The target was a bacterial gluconokinase, the enzyme that phosphorylates gluconate. The site was a mostly helical stretch of its surface, together with neighboring loops and strands, and the binder was a 63-residue miniprotein with three helices.

Target sequence: MIVVLMGVTGSGKTTVGRALAGQLGWTFCDADDYHPAANVEKMHRGIPLTDEDRKPWLERLSRVLDDATARGESLVLACSALKHVYQEYLRHHGDAVRYACLCGSPELIAARLSARHGHFMNPSLLASQLEILDPPDDAIRVDVTGTPGEIAREIRGKLGL

Starting binder sequence: SPMTKLERNMEKMILLLYYLVKILGMTLDDAYAEASFDANKYGWLNEKEQEEARRIADERYLQ

Computed backbone of the complex, before any changes:
């Protein structure tokens, strides 16, 4: 089984994802770790990625899912920016792919964004990340108000894990 | 229950407005102009829906 955690930067995908994987005894993967260096540079400069920029990134992610499936292994994938077409692409690499959207109040999400490293997120970059966040209709909605462990238990409860 | 596309797009604009006002210190008028530009650019909301997002943000989060 593959569980994909979606949400904007600051929703706690990595923290919740690590807690969830730890409770299940699964591997945790952060999709951002698979970006080529050119994409990382564009994101640092506040430049939105194009679909062409995302192709090599998606190929690396699909290989991670294929390898896990071939070994009969389960994993948690944190991925903030996943258009519907990319979601369908990943489903073909694992039919047991389940999506969770990490949702929170504007106050909570904004506070988490402002706490990161003394840099405010470029509003243009934030808007572009919000645009590409398009969870599938069957995604479970998860409130991120609690601790990472409590949020991970809610995800498990909603997914029957 | 699953959220509609409209509800998700409303949440996007509300979060952006909140961030611009509370974190970046903009006035609501200036934040609305900037967030409306992005909402129009990406086709998130029509003009009436953008006005509703502003009203919700102001009443629920920016008061």
């Amino acid at each position: 089984m593959i569980v994909v955690l979606m949400g904007v930067t600051g929703s706690g995908k990595t923290t919740v994802g690590r807690a969830l994987a730890g409770q299940l005894g699964w591997t945790f993967c952060d999709a951002d770790d698979y970006h080529p260096a050119a994409n990382v540079e564009k994101m640092h400069r506040g430049i939105p990625l194009t679909d062409e920029d995302r192709k090599p990134w998606l190929e690396r992610l699909s290989r991670v899912l294929d390898d896990a499936t071939a070994r009969g292994e389960s994993l948690v994938l944190a991925c903030s920016a996943l258009k519907h077409v990319y979601q369908e692409y990943l489903r073909h690499h694992g039919d047991a792919v389940r999506y969770a959207c990490l949702c929170g109040s504007p106050e909570l999400i904004a506070a988490r964004l402002s706490a990161r490293h003394g840099h405010f997120m470029n509003p243009s970059l934030l808007a572009s990340q919000l645009e590409i966040l398009d969870p599938p209709d069957d995604a479970i909605r998860v409130d991120v108000t609690g601790t990472p462990g409590e949020i991970a238990r809610e995800i498990r409860g909603k997914l029957g894990l | 229950s699953p959220m509609t596309k409209l509800e998700r797009n409303m949440e996007k604009m509300i979060l952006l407005l909140y961030y611009l006002v509370k974190i970046l210190g903009m006035t609501l008028d200036d934040a609305y102009a900037e967030a409306s530009f992005d909402a129009n650019k990406y086709g998130w909301l029509n003009e009436k829906e953008q006005e509703e997002a502003r009203r919700i943000a102001d009443e629920r989060y920016l008061q």

At the start, the binder's first helix lay across the target from P106 to L130, with charged side chains reaching the target's D134 and R141. The second helix and the loop after it covered the target around A127 and E131, while the third helix met P106 and E107.

All structures here were computed, and every statement about binding rests on calculation rather than experiment. A script chose the changes, and each mutant was built from and compared with the best design so far, called the working design. Changes always refer to binder positions.

## Mutant 1: L17I and L20M

Together, L17I and L20M were predicted to destabilize the complex greatly, and no reliable binding arrangement emerged. Both positions lay in the first helix, where L17 had made no lasting contact with the target and L20 had rested against the target's P123. Both replacements were hydrophobic and similar in size to leucine, so the old contacts offered no explanation. The starting sequence remained the working design.

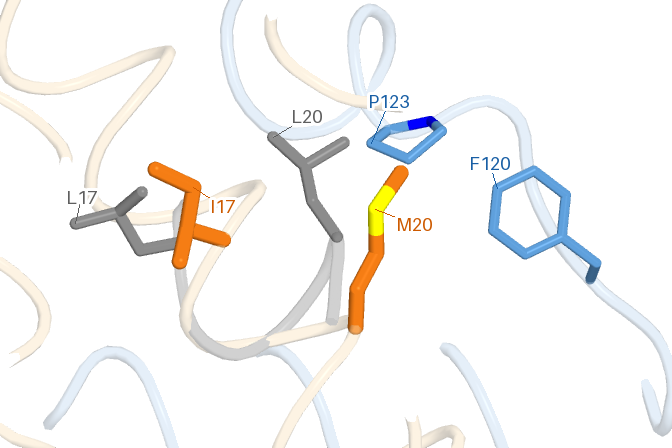
L20M and L17I near the target's F120 and P123, with old side chains in gray, new ones in orange and target residues in blue. Dashes in these pictures mark polar contacts in a single prediction; the discussion ignores those that don't recur across predictions.

## Mutant 2: L20M and D38E

Predicted affinity was higher with L20M and D38E, and this mutant became the working design. M20 kept the leucine's contact with the target's P123. In the second helix, D38 had touched the target's A127, and the longer glutamate reached S124 as well. Elsewhere, the binder's L16 gained contact with P123, Y19 with M121, and R8 formed a hydrogen bond to the backbone of P135. A closer overall fit may explain the gain, though neither change could be credited alone. Methionine at position 20 was evidently not enough to sink the previous mutant.

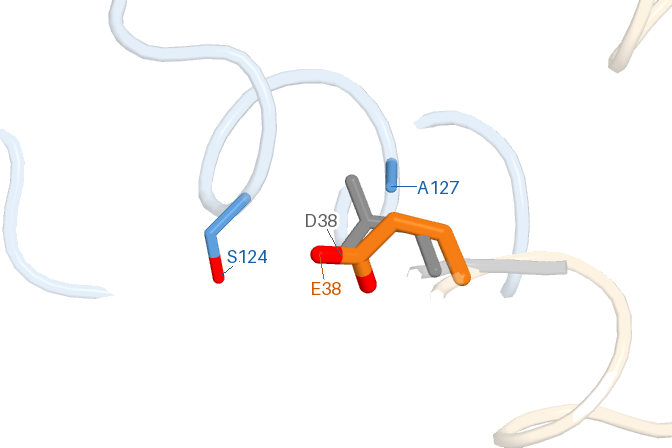
D38E beside the target's S124 and A127.

## Mutant 3: M3W, E11Y and I23L

The changes M3W, E11Y and I23L left predicted affinity about the same. In the binder's opening loop, tryptophan extended the contact of M3 with the target's R141 to include C101 and C103. Y11 gave up the glutamate's salt bridge to R141 and hydrogen-bonded to the backbone of the target's G104. L23 met the target's A110 and F120 just as isoleucine had. The added packing may have offset the lost charge pair. None of these changes was kept.

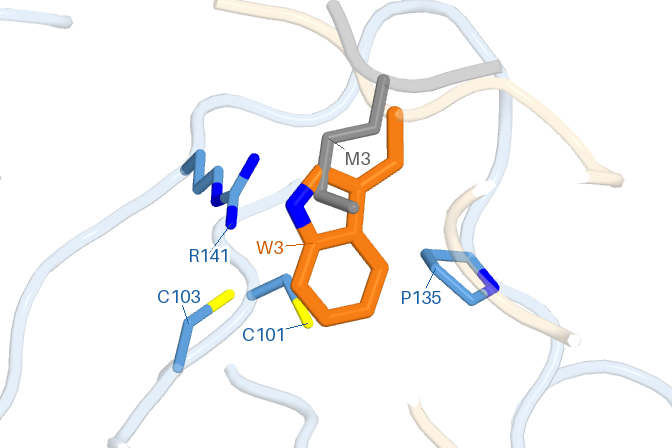
M3W among the target's C101, C103, P135 and R141.

## Mutant 4: P2R, Y42W and W44K

Combining P2R, Y42W and W44K had little effect on predicted binding. P2 had only grazed the target, whereas arginine lay against its D137 and D138 and hydrogen-bonded to the D137 backbone. Lysine at 44 lost the tryptophan's contacts with the target's A127, L130 and E131. However, W42 now covered those same residues, trading the tyrosine's contact with S128 for L130 and bonding to the A127 backbone. One large ring may have stood in for the other. The working design was unchanged.

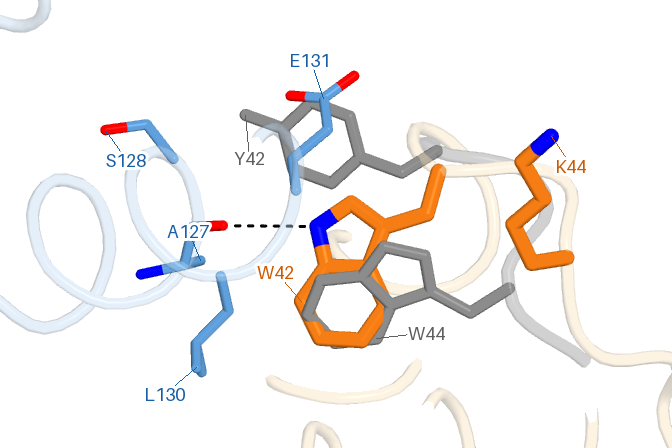
Y42W and W44K beside the target's A127, S128, L130 and E131.

## Mutant 5: L15I, L16E and I23V

The mutant carrying L15I, L16E and I23V was predicted to diminish binding severely; it could not be placed on the target with confidence and was dropped. All three positions lay on the first helix's binding face. L15 had nestled against the target's P106, I109 and L130, L16 against P123 and L126, and I23 against A110 and F120. Putting a charged glutamate against nonpolar side chains is usually costly, which made L16E a likely suspect, though altered branching at 15 and a shorter side chain at 23 could also have contributed.

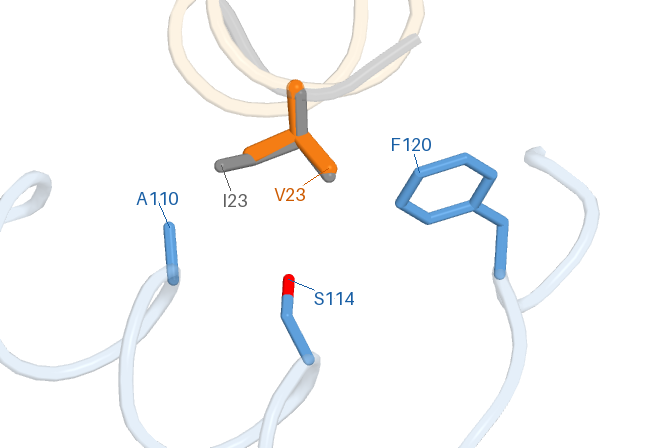
I23V near the target's A110, S114 and F120, with the mutant overlaid on the working design's pose.

## Mutant 6: K5R, K12V and Y19F

With K5R, K12V and Y19F, predicted affinity was far lower, and no trustworthy pose was found. The binder's K5 had formed a salt bridge with the target's D134, which arginine could in principle preserve. K12 had hydrogen-bonded to the backbone of the target's L130 and L133, something valine's side chain cannot do. Y19 had bonded to the backbone of M121, and phenylalanine lacks the necessary hydroxyl. Losing these polar anchors was a plausible cause, and the mutant was set aside.

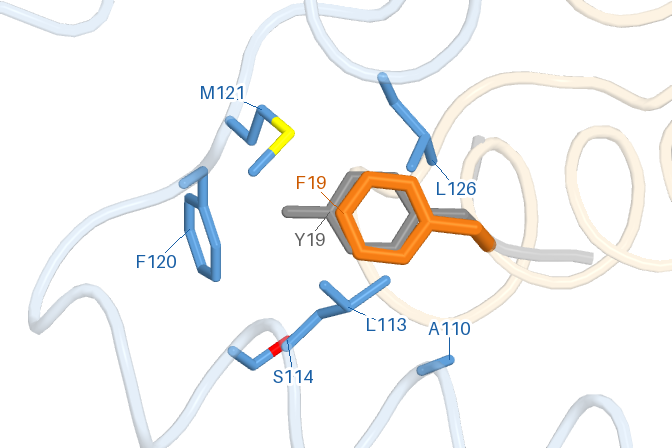
Y19F near the target's A110, L113, M121 and L126, with the mutant overlaid on the working design's pose.

## Mutant 7: R8A, L24V and Y42V

R8A, L24V and Y42V were together predicted to destabilize the complex strongly. The binder's R8 had paired with the target's D134 and D137 and lain against P135, but alanine reached none of them. V24 still touched the target's F120 and P123. V42 kept only E131 of the tyrosine's partners, and the neighboring W44 lost its hydrogen bond to that residue. Shrinking three interface side chains at once probably left too little surface in contact, and the changes were discarded.

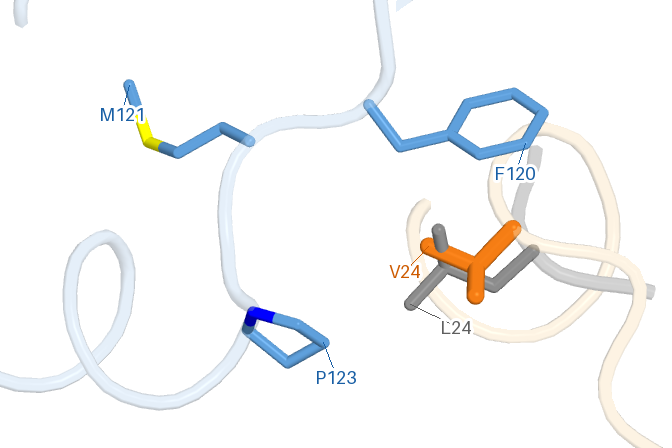
L24V beside the target's F120, M121 and P123.

## Mutant 8: E11D, Y18I and Y19L

Predicted affinity was much lower after E11D, Y18I and Y19L, so the working design stood. D11 preserved the salt bridge to the target's R141. Y18 had spread across the target's P106, E107 and A110, whereas isoleucine only brushed P106. L19 retained A110 and L126 but lost both the contact with M121 and the bond to its backbone. The binder's K12 also lost its backbone hydrogen bonds, pairing with the target's E131 instead, and K5 parted from D134. Smaller aliphatic side chains apparently could not hold the helix as the two tyrosines had.

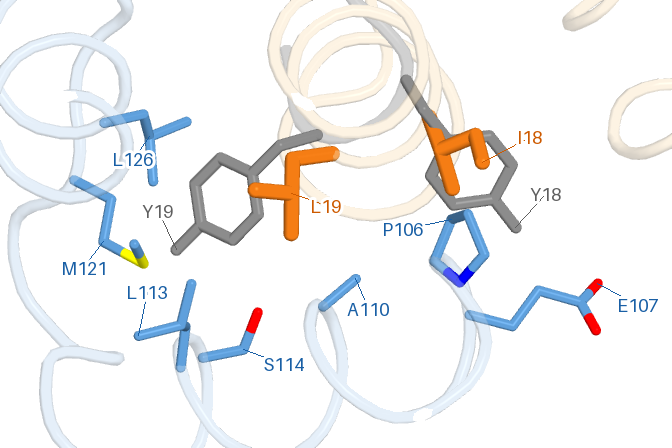
Y19L and Y18I near the target's P106, E107, A110, M121 and L126.

## Mutant 9: R8M and R60K

The pair R8M and R60K was predicted to boost binding, and both changes were carried forward. Methionine gave up the arginine's salt bridges and hydrogen bond, settling against the target's L133 and P135. The binder's M3 also gained contact with C103, and Y19 with L113. Position 60, in the third helix, stayed clear of the target either way. Although the changes were not separated, the result suggested that nonpolar packing suited position 8. Exposed salt bridges often contribute little, because water already solvates both charges well.

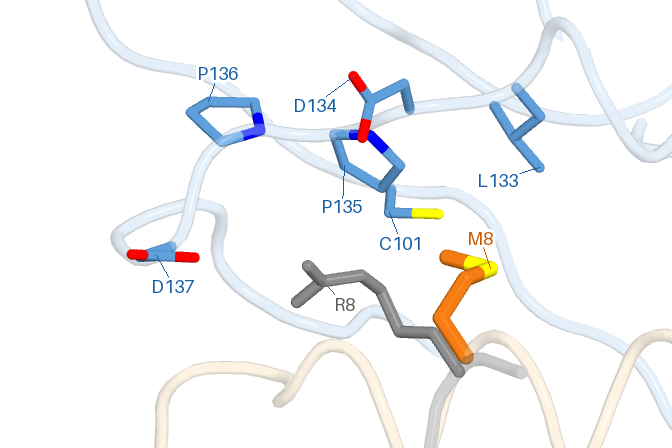
R8M among the target's C101, L133, D134, P135 and D137.

## Mutant 10: M3I, I23H and E38M

M3I, I23H and E38M made no appreciable difference to predicted affinity and were not retained. Isoleucine at 3 only skimmed the target's C103 and R141, where methionine had made firmer contact. H23 kept A110 but exchanged contact with F120 for a hydrogen bond to the target's S114. M38 touched P123 and S124 in addition to A127. Small gains and losses may have canceled out.

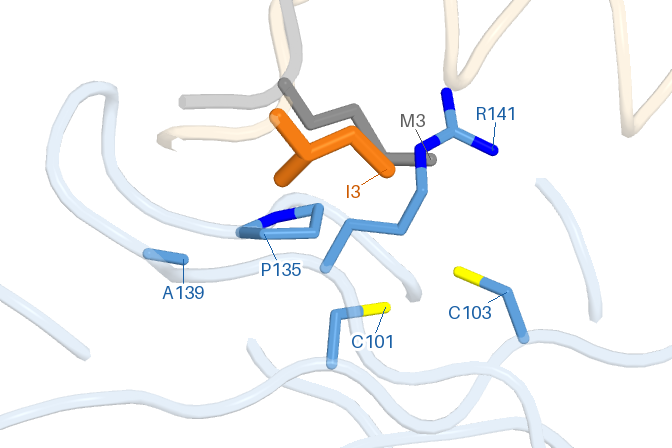
M3I near the target's C101, C103, P135, A139 and R141.

## Mutant 11: M10I and K22R

The complex was predicted to be about as stable with M10I and K22R as without them. Neither of these first-helix positions engaged the target before or after, and each change preserved the side chain's general character, so a neutral result made sense. The working design stayed as it was.

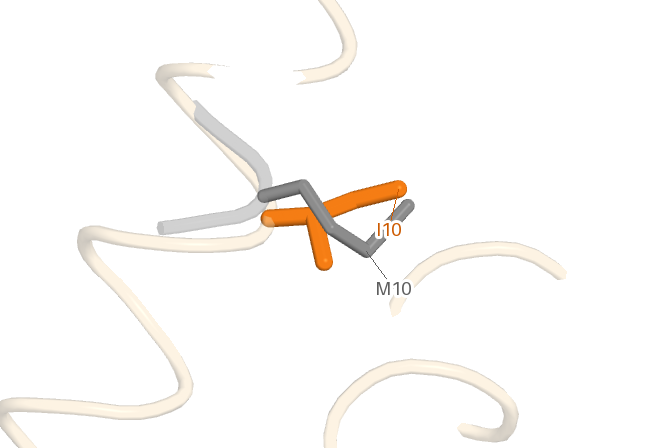
M10I, with no target residue close enough to be drawn.

## Mutant 12: P2V and K5R

Introducing P2V and K5R left predicted binding essentially level. Valine rested against the target's D138, which proline had only grazed, and the binder's S1 gained a backbone hydrogen bond with R141. R5 kept the salt bridge to the target's D134, so either positive side chain seemed to serve. That pointed more firmly to K12V or Y19F in mutant 6. Neither change was adopted.

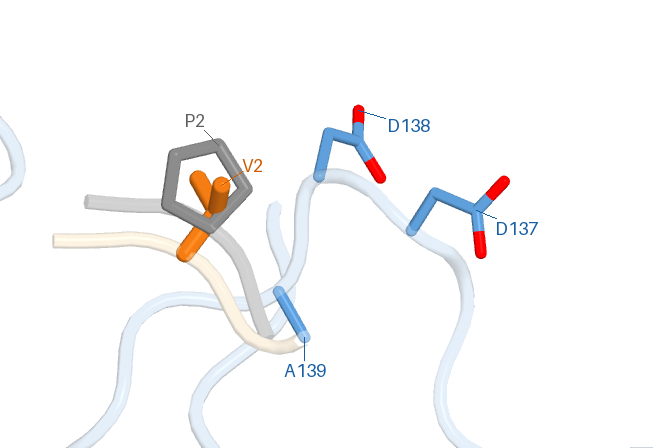
P2V beside the target's D137, D138 and A139.

## Mutant 13: K5Y and Y18P

K5Y with Y18P was predicted to diminish binding drastically, leaving the binder's placement uncertain, and the mutant was dropped. Tyrosine at 5 could not supply the charge that had paired with the target's D134. Proline at 18 removed the ring covering P106, E107 and A110. It also lacks the backbone NH needed within a helix, so it may have distorted the binder's main contact surface.

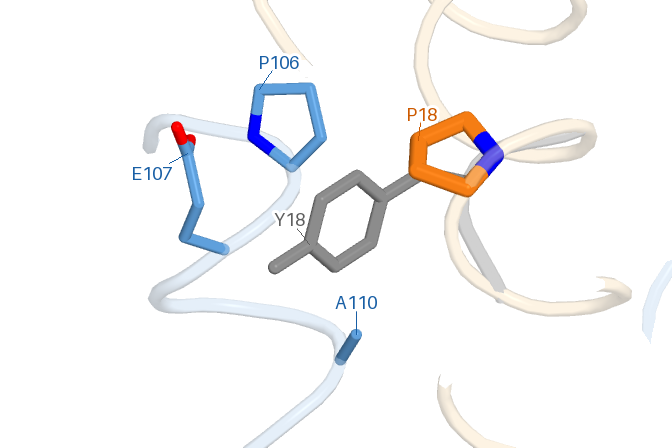
Y18P near the target's P106, E107 and A110, with the mutant overlaid on the working design's pose.

## Mutant 14: E7G, M8Y and L17I

E7G, M8Y and L17I were predicted to stabilize the complex, giving a new working design. Y8 kept the methionine's contact with the target's P135 and exchanged L133 for C101, while the binder's M3 lost contact with C103. Positions 7 and 17 did not engage the target before or after. An aromatic ring against proline is often favorable, making Y8 a plausible, though unproven, source of the gain. This design contained both I17 and M20, the pair from mutant 1, so their effect seemed to depend on the surrounding sequence.

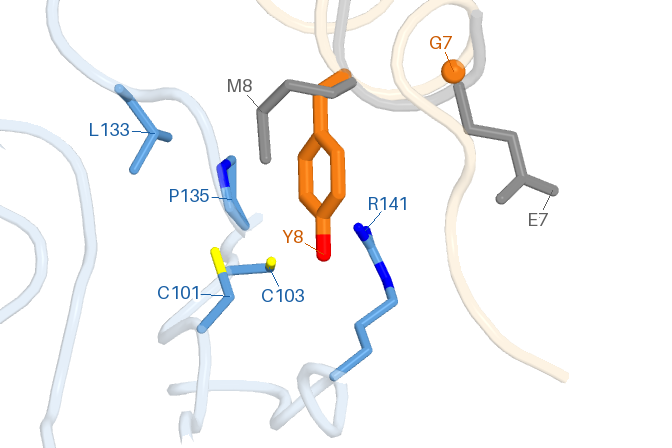
M8Y and E7G near the target's C101, C103, L133, P135 and R141.

## Mutant 15: Y19R and Y61F

For Y19R and Y61F, predicted affinity was far lower, with no dependable model of the complex. Y19 had sat among the target's A110, L113, M121 and L126 while bonding to the M121 backbone. Arginine can donate hydrogen bonds, but its charge probably suited this nonpolar hollow poorly. Y61F, which removed only a hydroxyl from a ring touching the target's P106 and E107, looked milder but was not tested alone. Both tyrosines were kept.

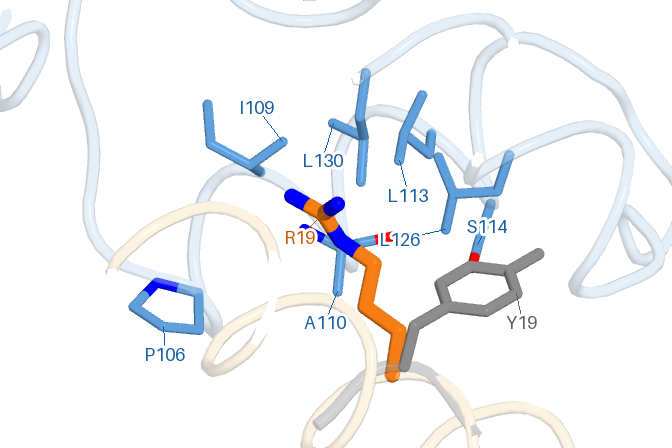
Y19R near the target's A110, L113, L126 and L130, with the mutant overlaid on the working design's pose.

## Mutant 16: L15Q and E34D

The changes L15Q and E34D were predicted to destabilize the complex severely, and the binder found no convincing position. Glutamine put a polar amide where leucine had met the target's P106, I109 and L130, probably a poor exchange on so hydrophobic a patch. In the second helix, aspartate shortened a side chain that had touched the target's P123. The working design was retained.

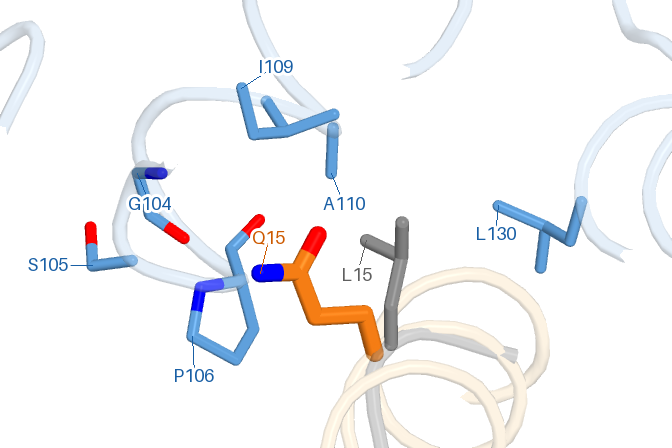
L15Q near the target's P106, I109 and L130, with the mutant overlaid on the working design's pose.

## Mutant 17: M20I and E51R

Predicted affinity hardly moved with M20I and E51R, and neither was carried forward. Isoleucine touched the target's P123 as methionine and leucine had, suggesting that position 20 accepted several hydrophobic shapes. The charge reversal at 51 lay in the third helix, away from the interface.

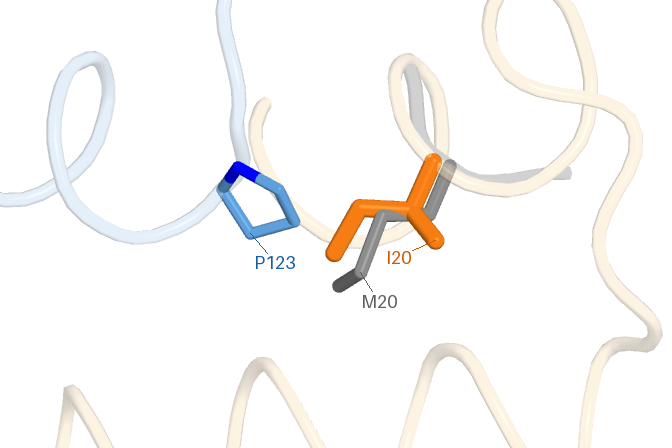
M20I beside the target's P123.

## Mutant 18: L24M, Y42M and W44Y

Together, L24M, Y42M and W44Y were predicted to diminish binding sharply, and no credible pose resulted. L24 had lain against the target's F120 and P123. Y42 and W44 had jointly covered its A127, S128, L130 and E131, with W44 hydrogen-bonding to E131. Unlike mutant 4, this one left no tryptophan at either position, so reduced coverage may have been responsible, although L24M could not be excluded. The changes were discarded.

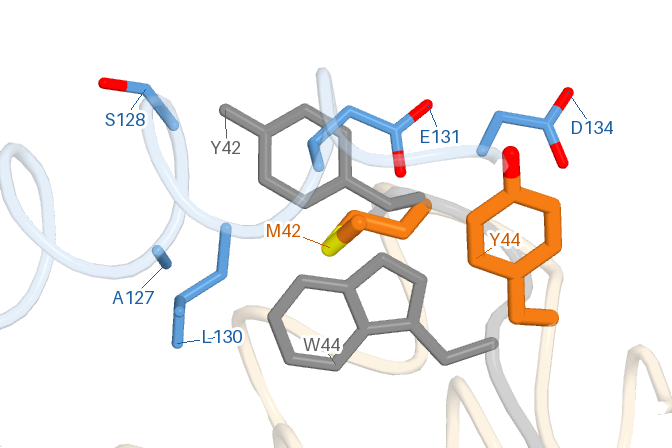
W44Y and Y42M near the target's A127, S128, L130 and E131, with the mutant overlaid on the working design's pose.

## The final design

Mutant 14 was the best design overall, differing from the start by E7G, R8Y, L17I, L20M, D38E and R60K. Its predicted affinity was far higher than the starting design's, and its interface was modelled with confidence.

Final binder sequence: SPMTKLGYNMEKMILLIYYMVKILGMTLDDAYAEASFEANKYGWLNEKEQEEARRIADEKYLQ

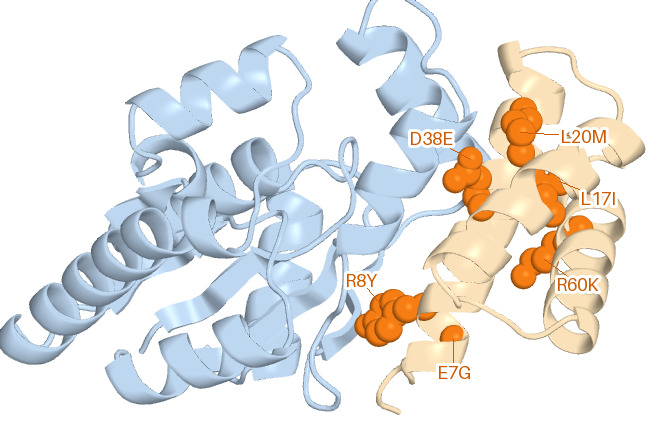
The final complex, with the target in pale blue, the binder in pale orange and side chains that differ from the start as orange spheres.

## What the predictions favored

Because changes always came in groups, these preferences were inferences. The binder's first helix carried most of the interface. The predictions favored leucines at 15 and 16 against the target's nonpolar surface, tyrosine at 18 across P106, E107 and A110, and tyrosine at 19 to combine packing with a hydrogen bond to the M121 backbone. They also favored keeping K12 for the backbone of the target's L130 and L133, and L24 against F120 and P123.

Position 8 did best with methionine or tyrosine against the target's P135, and position 5 accepted lysine or arginine opposite D134. On the second helix and its loop, the predictions favored a long side chain at 38, near the target's S124 and A127, and large aromatics at 42 and 44, including at least one tryptophan. Binder positions 2, 3, 11, 20 and 23 were more accommodating.

The predictions argued against polar or charged replacements at 15 and 16, any of the tested replacements for Y19, proline within the first helix, and shrinking several interface side chains at once.